Q: How can an antibody grip a site made largely of small side chains and a helix running into a loop, with charged residues around it? The target is the DUF3107 domain-containing protein from Schaalia, possibly just one domain of it.

Target sequence: MNITVGLRAVPREITLDVDMTHDDLFHAVDAALQSGVSLRLSDTRGEKFLFPAQSIGYVQVAAQQKHRVGFSIQ

Starting antibody Fv: VH: QVQLQQSGPGLVKPSQTLSLTCAISGDSVTSSKNAWNWIRQSPSRGLEWLGRIYFLGEQFNDYALSVKSRITINPDTSKNQFSLQLNSVTPEDTAVYYCARLNLLKGPGLDIWGQGTLVTVSS VL: DIQMTQSPSSLSASVGDRVTITCRASQTVFSFLAWYQQKPGKAPKLLIYAADKLESGVPSRFSGSGSGTDFTLTISSLQPEDFATYYCQQFAELPTFGQGTKVEIK

In silico complex, binder last:
């Protein structure tokens, strides 16, 4: 799942590919914003990211792209 | 609802490992709704947060810098518990130890506490 | 680590008095702050979470205010059962407690 994390007070974004469900991601984001725990993510290559709660401006999930190739049946 | 019951020895010799357990009833130790904390209190240092364990897709541990080299917090899912191990203790580690819950979606505050365990580090 | 400094360290007041206790953080903690009451021999009891939200079952004479670095716990009309020590705790980084404020009833 491709996501973008917007950082507070800076014009930079960080884009990640994470192996999580939408529900698990938004639960982790909500936990950070509500309780002050860090948002901790691993990308699909195993790289670790830590976002302090106060640094998070927004989190965006890229729309899942589904392509129709021709007029295939099923 | 959620209740926390502490257990473990009240006397530990210097250089040994302090080991305590907190049993949880009313929710799972691996529930993604909670973080499970250890705190201690002594007359000289007051209340001191030691660390926490929580599960958001995977297990996360946070430890206070003052004890990070000596502390471990582990879950025991079969007994629905979490533990504190503090290595290489000295008399300065003498304190009342508490376990406590943070509800991650409610907000910052430890709303449920164990009963406390006095641990004395002495020869 | 974020240092939390409470003021005063202790105070004496009469039943019915309005009591204020302050907590100052060494850097912003936004609203990631809680207040606790502790009586001798007991675990701390949560009073206020998220700086200004009253915990269920806590009397409405207790209130919290502030954000950023400066926070206040107020007891609007002090009762005899409010003799205790009060602590703040920040959650913006690795949680840390204030040193406590002892409230004594005259």
């Amino acid at each position: 799942m491709n996501i973008t994390v917007g950082l507070r007070a800076v014009p930079r974004e960080i884009t990640l590919d994470v192996d999580m469900t939408h529900d698990d991601l938004f639960h982790a984001v909500d936990a950070a914003l509500q309780s002050g725990v860090s948002l901790r993510l691993s990308d699909t290559r195993g790289e670790k990211f830590l976002f302090p709660a106060q640094s998070i401006g927004y989190v965006q999930v890229a729309a899942q792209q589904k392509h129709r190739v021709g007029f295939s049946i099923q | 609802q959620v209740q926390l019951q502490q257990s473990g020895p009240g006397l530990v010799k210097p250089s040994q490992t302090l080991s305590l357990t907190c049993a949880i009833s009313g929710d799972s130790v691996t529930s993604s709704k909670n973080a499970w904390n250890w705190i201690r209190q002594s007359p000289s240092r007051g209340l001191e947060w030691l660390g926490r364990i929580y599960f958001l897709g995977e297990q996360f541990n946070d430890y206070a810098l003052s004890v990070k080299s000596r502390i471990t917090i582990n879950p025991d899912t079969s007994k629905n518990q979490f533990s504190l191990q503090l290595n290489s203790v000295t008399p300065e580690d003498t304190a009342v130890y508490y376990c406590a819950r943070l509800n991650l979606l409610k907000g910052p505050g430890l709303d449920i506490w164990g009963q406390g365990t006095l641990v004395t580090v002495s020869s | 680590d974020i240092q939390m400094t409470q003021s005063p360290s202790s105070l004496s007041a009469s039943v019915g008095d309005r009591v204020t206790i302050t907590c100052r953080a060494s850097q912003t903690v936004f609203s990631f702050l809680a207040w606790y009451q502790q009586k001798p021999g007991k675990a701390p009891k949560l009073l206020i979470y998220a700086a200004d939200k009253l915990e269920s079952g806590v009397p409405s004479r207790f209130s919290g205010s502030g954000s950023g670095t400066d926070f206040t716990l107020t007891i609007s009309s002090l009762q005899p059962e409010d003799f205790a020590t009060y602590y703040c705790q920040q959650f913006a980084e690795l949680p840390t407690f204030g040193q406590g404020t002892k409230v004594e009833i005259k």

A: It has to fit a shallow surface while satisfying the polar groups it covers. All structures and binding outcomes here come from computation, not measurement. H: and L: mark the antibody's heavy and light chains, numbered sequentially along each; residues without a prefix belong to the target.

Initially, CDR-H3 lies against the helix spanning H27 to S35, CDR-H2 meets V37 and R40, and CDR-L1 reaches from L33 across to R8 and Q54. Each variant is built on, and compared with, the best design so far: the incumbent.

Q: What does L:F91N do in CDR-L3?

A: It ranks better and becomes the incumbent. The phenylalanine only grazes S35 and G36, whereas asparagine hydrogen-bonds to the S35 backbone, and H:P108 now rests against S35 too. Exposed backbone at the helix end probably suits a polar partner more than a loosely placed ring.

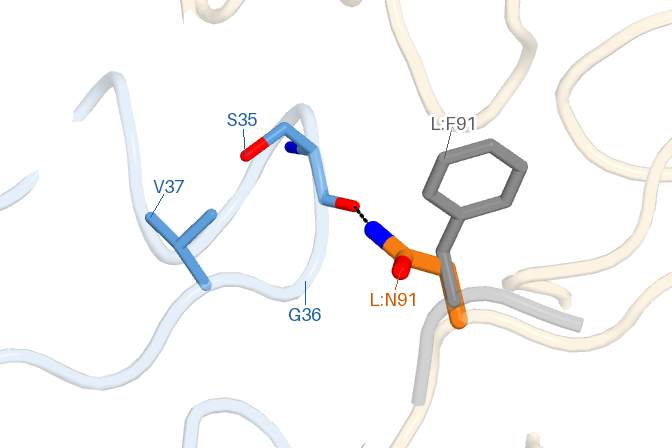
L:F91N beside target S35, G36 and V37, with the old side chain gray, the new one orange and the target's residues blue. Each close-up shows one of several predicted models, with close polar atoms joined by dashes; the description keeps to bonds found in a majority of the models.

Q: And H:S32N in CDR-H1 together with L:F32Y in CDR-L1?

A: The pair ranks better, so both carry forward. H:N32 keeps its packing and backbone hydrogen bond with H27 but loses the serine's other hydrogen bond. L:Y32 preserves the ring's contacts with L33, S35, G36 and A53 and adds a hydrogen bond to the L33 backbone. That addition is a plausible benefit, but the two mutations' effects cannot be separated.

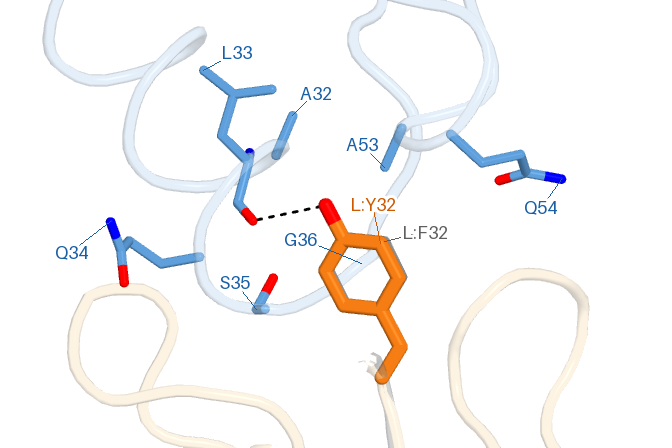
L:F32Y with target residues A32 through G36, A53 and Q54.

Q: What about L:N91S?

A: The ranking is about the same, and the incumbent stays. Serine also hydrogen-bonds to the S35 backbone, suggesting that the bond matters more than which small side chain supplies it. L:F30 loses contact with R8 at no evident cost.

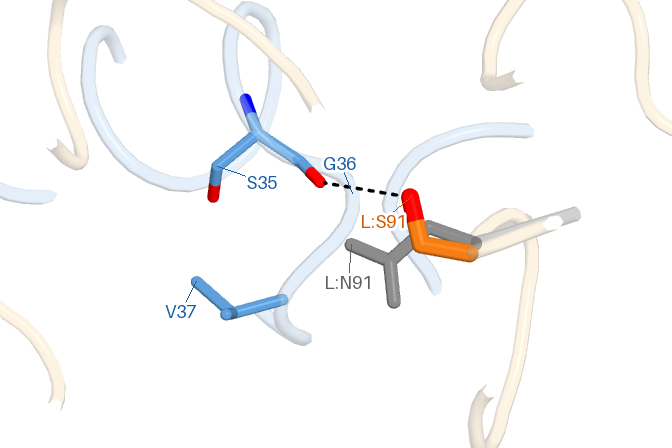
L:N91S near target S35, G36 and V37.

Q: How does H:F60V in CDR-H2 fare with L:Y32S?

A: Far worse. Valine still touches R40, but L:S32 has no stable contact with the target. CDR-H2 also loses packing against V37 and A28 and a backbone hydrogen bond to R40. Removing the tyrosine looks costly, though H:F60V may share the blame.

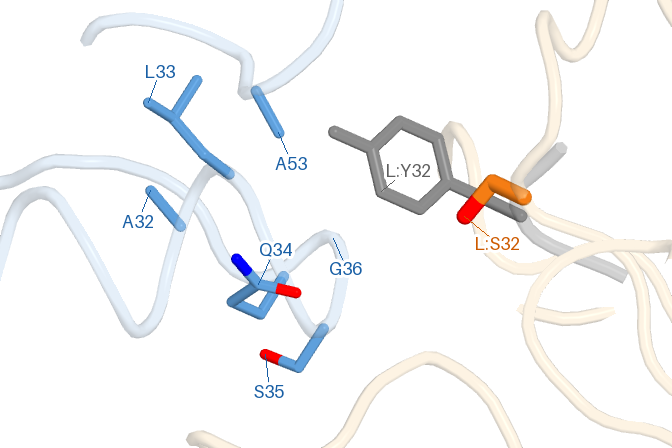
L:Y32S with target residues A32 through G36 and A53.

Q: Does L:F30Y in CDR-L1 change anything?

A: It ranks level with the incumbent and is not kept. Either ring lies against R8 and Q54, and the added hydroxyl finds no hydrogen-bond partner on the target.

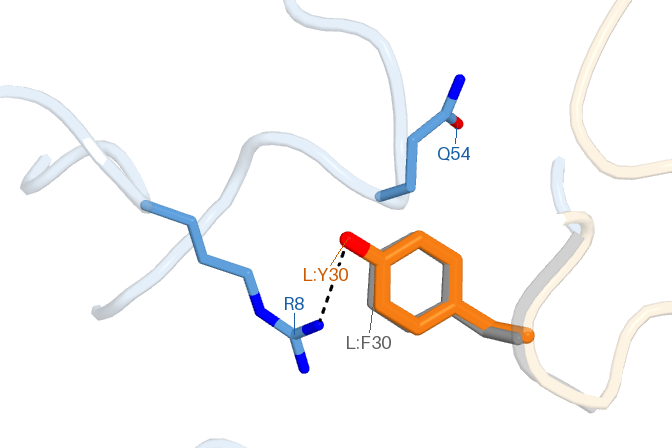
L:F30Y beside target R8 and Q54.

Q: What happens with H:L104I in CDR-H3?

A: This variant ranks far worse. Leucine touches both A31 and V37; isoleucine keeps only A31, and H:Y54 also loses V37. The isomers are similarly hydrophobic, so shape is the likely cause: branching nearer the backbone seems to disrupt the fit around V37.

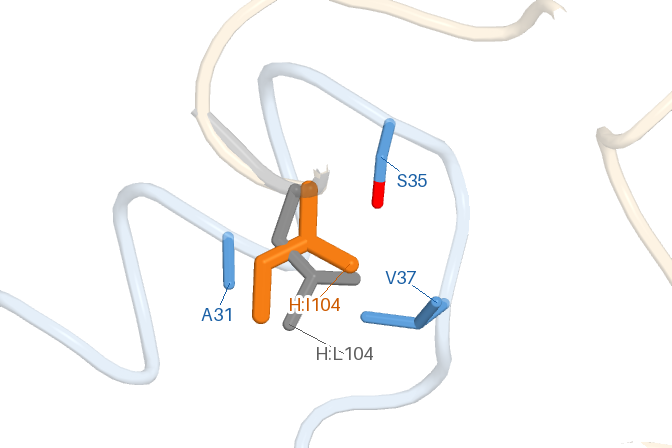
L-to-I mutation H:L104I with target A31, S35 and V37.

Q: And next door, H:L105Q?

A: It ranks worse. Leucine covers H27, D30 and A31 along the helix, while glutamine retains only H27. A new hydrogen bond from H:N32 to H27 and a contact between H:L56 and A31 apparently cannot replace that nonpolar cover.

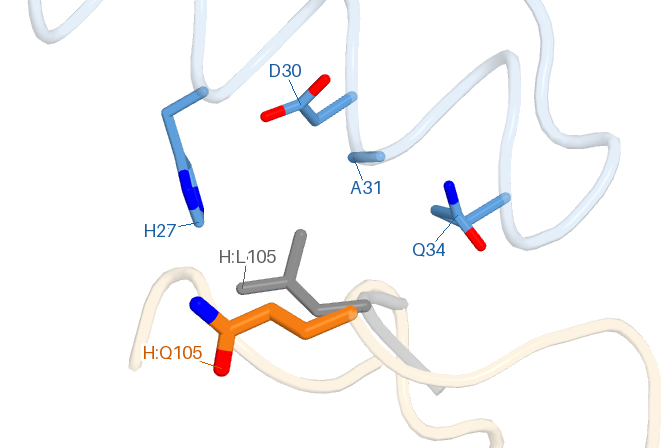
H:L105Q with target H27, D30, A31 and Q34.

Q: What comes of combining H:N61Q in CDR-H2 with L:F30L?

A: The ranking hardly moves, and neither is adopted. H:Q61 keeps the hydrogen bond to R40, which uses the antibody's backbone and so needs no particular side chain. L:L30 holds Q54 but lets go of R8, while H:L56 picks up A31. Both mutations seem tolerated, unless their effects cancel.

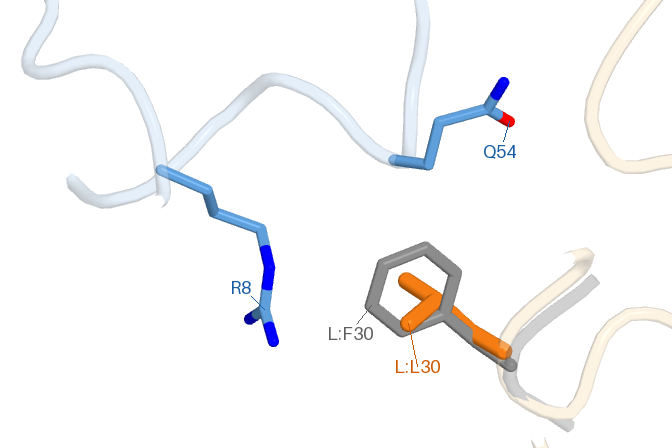
L:F30L beside target R8 and Q54.

Q: What about H:N61L?

A: It comes out about even, leaving the incumbent in place. Leucine makes only glancing contact with R40, and the backbone hydrogen bond disappears. That bond evidently contributes little to predicted binding.

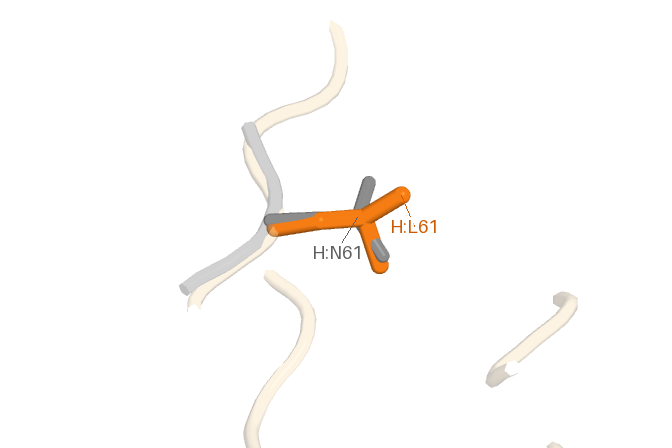
H:N61L, with no target residue close enough to be drawn.

Q: How does H:P108V in CDR-H3 do?

A: It ranks worse. Both residues sit against S35, so the contacts do not explain the drop. Proline's rigidity may help hold the loop in shape.

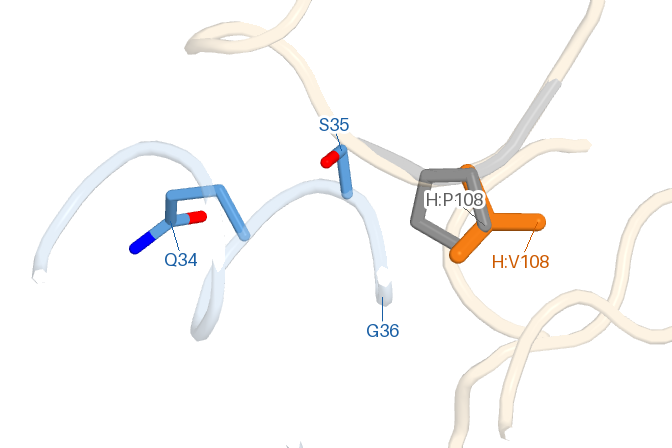
H:P108V near target Q34, S35 and G36.

Q: And L:Y32Q?

A: The variant ranks worse. Glutamine hydrogen-bonds to the backbone of L33 and Q34, and H:L104 gains a backbone hydrogen bond to S35. However, the ring's packing is gone, as are the contacts of H:R52 with V37 and H:P108 with S35. Extra hydrogen bonds seem a poor exchange for a broad aromatic face over these mostly small residues.

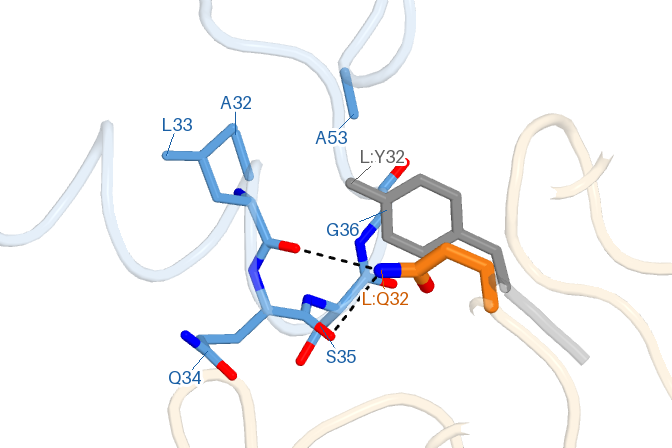
L:Y32Q with target residues A32 through G36 and A53.

Q: What does L:F30D do?

A: It ranks better and takes over as incumbent. Where phenylalanine merely leans on R8 and Q54, aspartate forms a salt bridge with R8 and hydrogen-bonds to Q54 while still packing against it. Q54 also gains a backbone hydrogen bond from L:T28 and contact with L:A92. A carboxylate likely complements this polar, positive patch in a way that phenylalanine, tyrosine and leucine cannot.

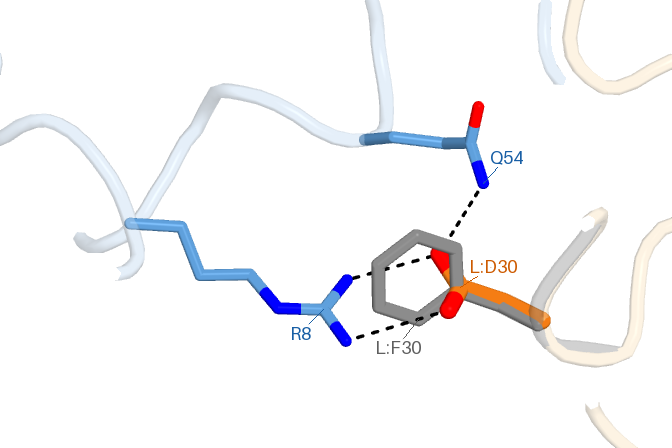
L:F30D beside target R8 and Q54.

Q: What about H:L102S in CDR-H3?

A: That ranks worse. Leucine rests against S35, but serine makes no lasting target contact. H:P108 loses S35 as well, and the salt bridge between H:E58 and K48 disappears. The leucine's bulk may support the surrounding interface.

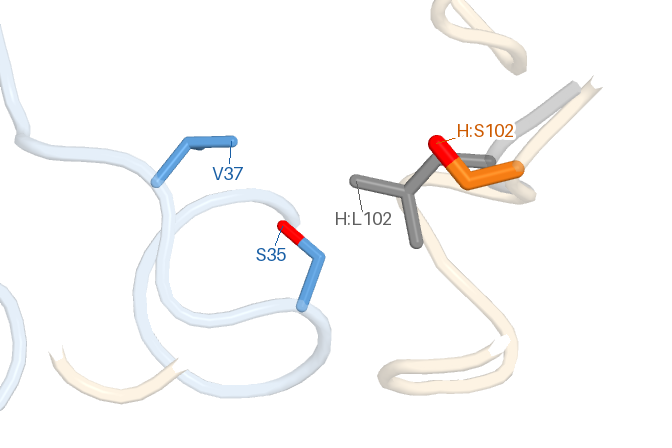
H:L102S near target S35 and V37.

Q: And H:G107T in CDR-H3 with L:Y32V?

A: Together they rank far worse. In the incumbent, H:G107 brushes Q34 and S35, and L:Y32 spans the surface from L33 to Q54. The variant's placement on the target is too uncertain to read new contacts. Losing the ring could hurt, as could crowding the glycine position, but the cause is unresolved.

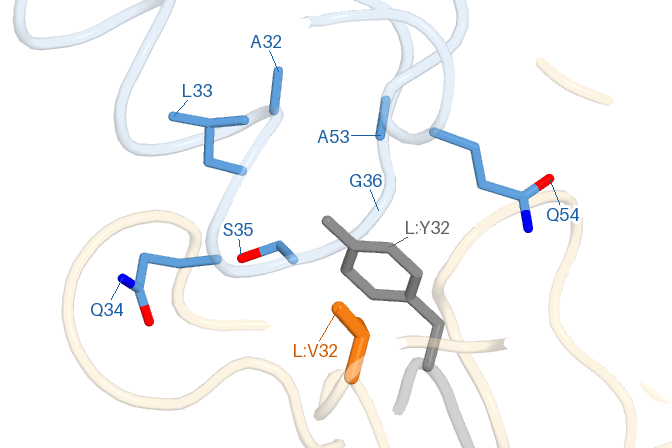
L:Y32V with target residues A32 through G36, A53 and Q54.

Q: How does H:G57N in CDR-H2 compare?

A: It ranks much the same and is not carried forward. Glycine has no consistent target contact, while asparagine reaches M20. This peripheral touch appears to add little.

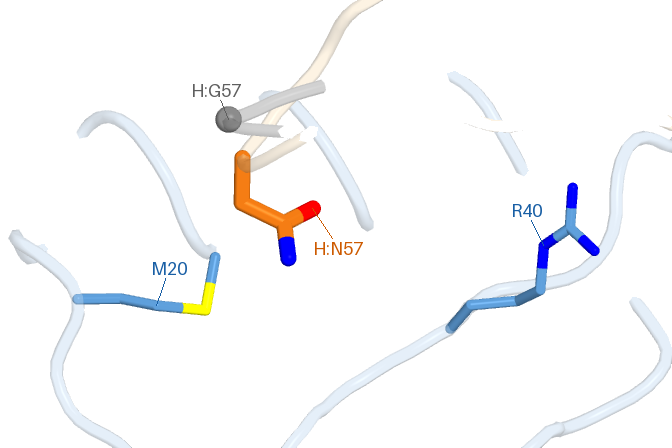
H:G57N with target M20 and R40.

Q: What about L:N91T?

A: The ranking is essentially unchanged, so asparagine stays. Threonine keeps the hydrogen bond to the S35 backbone, although H:P108 slips off S35. Three small polar residues now perform alike here, consistent with that shared bond being what counts.

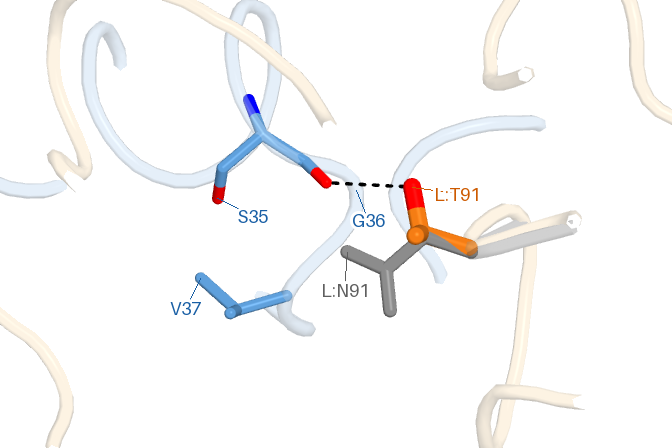
L:N91T near target S35, G36 and V37.

Q: And H:P108S with L:Y32G?

A: This pair ranks far worse. H:S108 trades packing on S35 for a backbone-to-backbone hydrogen bond with Q34, and L:G32 keeps none of the tyrosine's contacts. H:Y54 gains a hydrogen bond to R40, and H:L104 and L:N91 gain contacts with S35. Meanwhile, H:R52 loses V37, H:E58 loses K48 and H:N61 loses R40. Other single mutations at both positions rank worse, so either change could contribute.

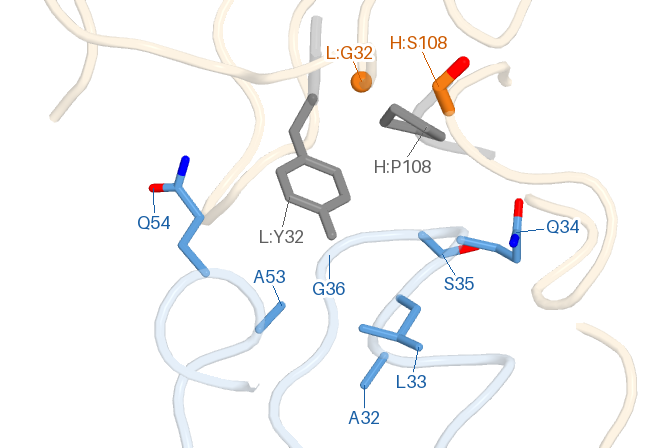
L:Y32G and H:P108S with target residues A32 through G36, A53 and Q54.

Q: Which design is best overall?

A: The one carrying H:S32N, L:F30D, L:F32Y and L:F91N. It ranks far better than the start, and its interface is predicted with confidence.

Final sequences: VH: QVQLQQSGPGLVKPSQTLSLTCAISGDSVTSNKNAWNWIRQSPSRGLEWLGRIYFLGEQFNDYALSVKSRITINPDTSKNQFSLQLNSVTPEDTAVYYCARLNLLKGPGLDIWGQGTLVTVSS VL: DIQMTQSPSSLSASVGDRVTITCRASQTVDSYLAWYQQKPGKAPKLLIYAADKLESGVPSRFSGSGSGTDFTLTISSLQPEDFATYYCQQNAELPTFGQGTKVEIK

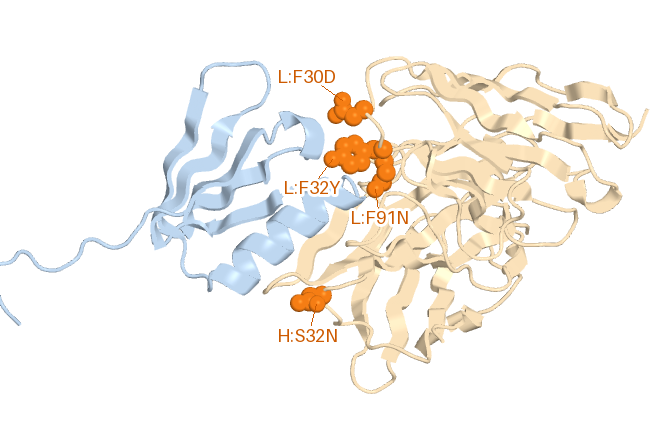
The whole final complex, with the target pale blue, the binder pale orange and side chains that differ from the start as orange spheres.

Q: So what does this target want from a binder?

A: The predictions favor nonpolar cover along the helix and adjoining loop: H:L105 over H27, D30 and A31, H:L104 across A31 and V37, and H:L102 and H:P108 at S35. Beside these, they favor an aromatic ring at L:32, with tyrosine also bonding to the L33 backbone; a small polar residue at L:91 for the S35 backbone; and aspartate at L:30 for R8 and Q54.

The best model also pairs H:D62 with R40 and H:E58 with K48, though neither acid is tested by mutation. H:57 and H:61 appear more forgiving. The changes to avoid, on these predictions, are removing the ring at L:32, putting polar residues at H:102 or H:105, replacing the proline at H:108, and altering the shape of H:L104, even to isoleucine.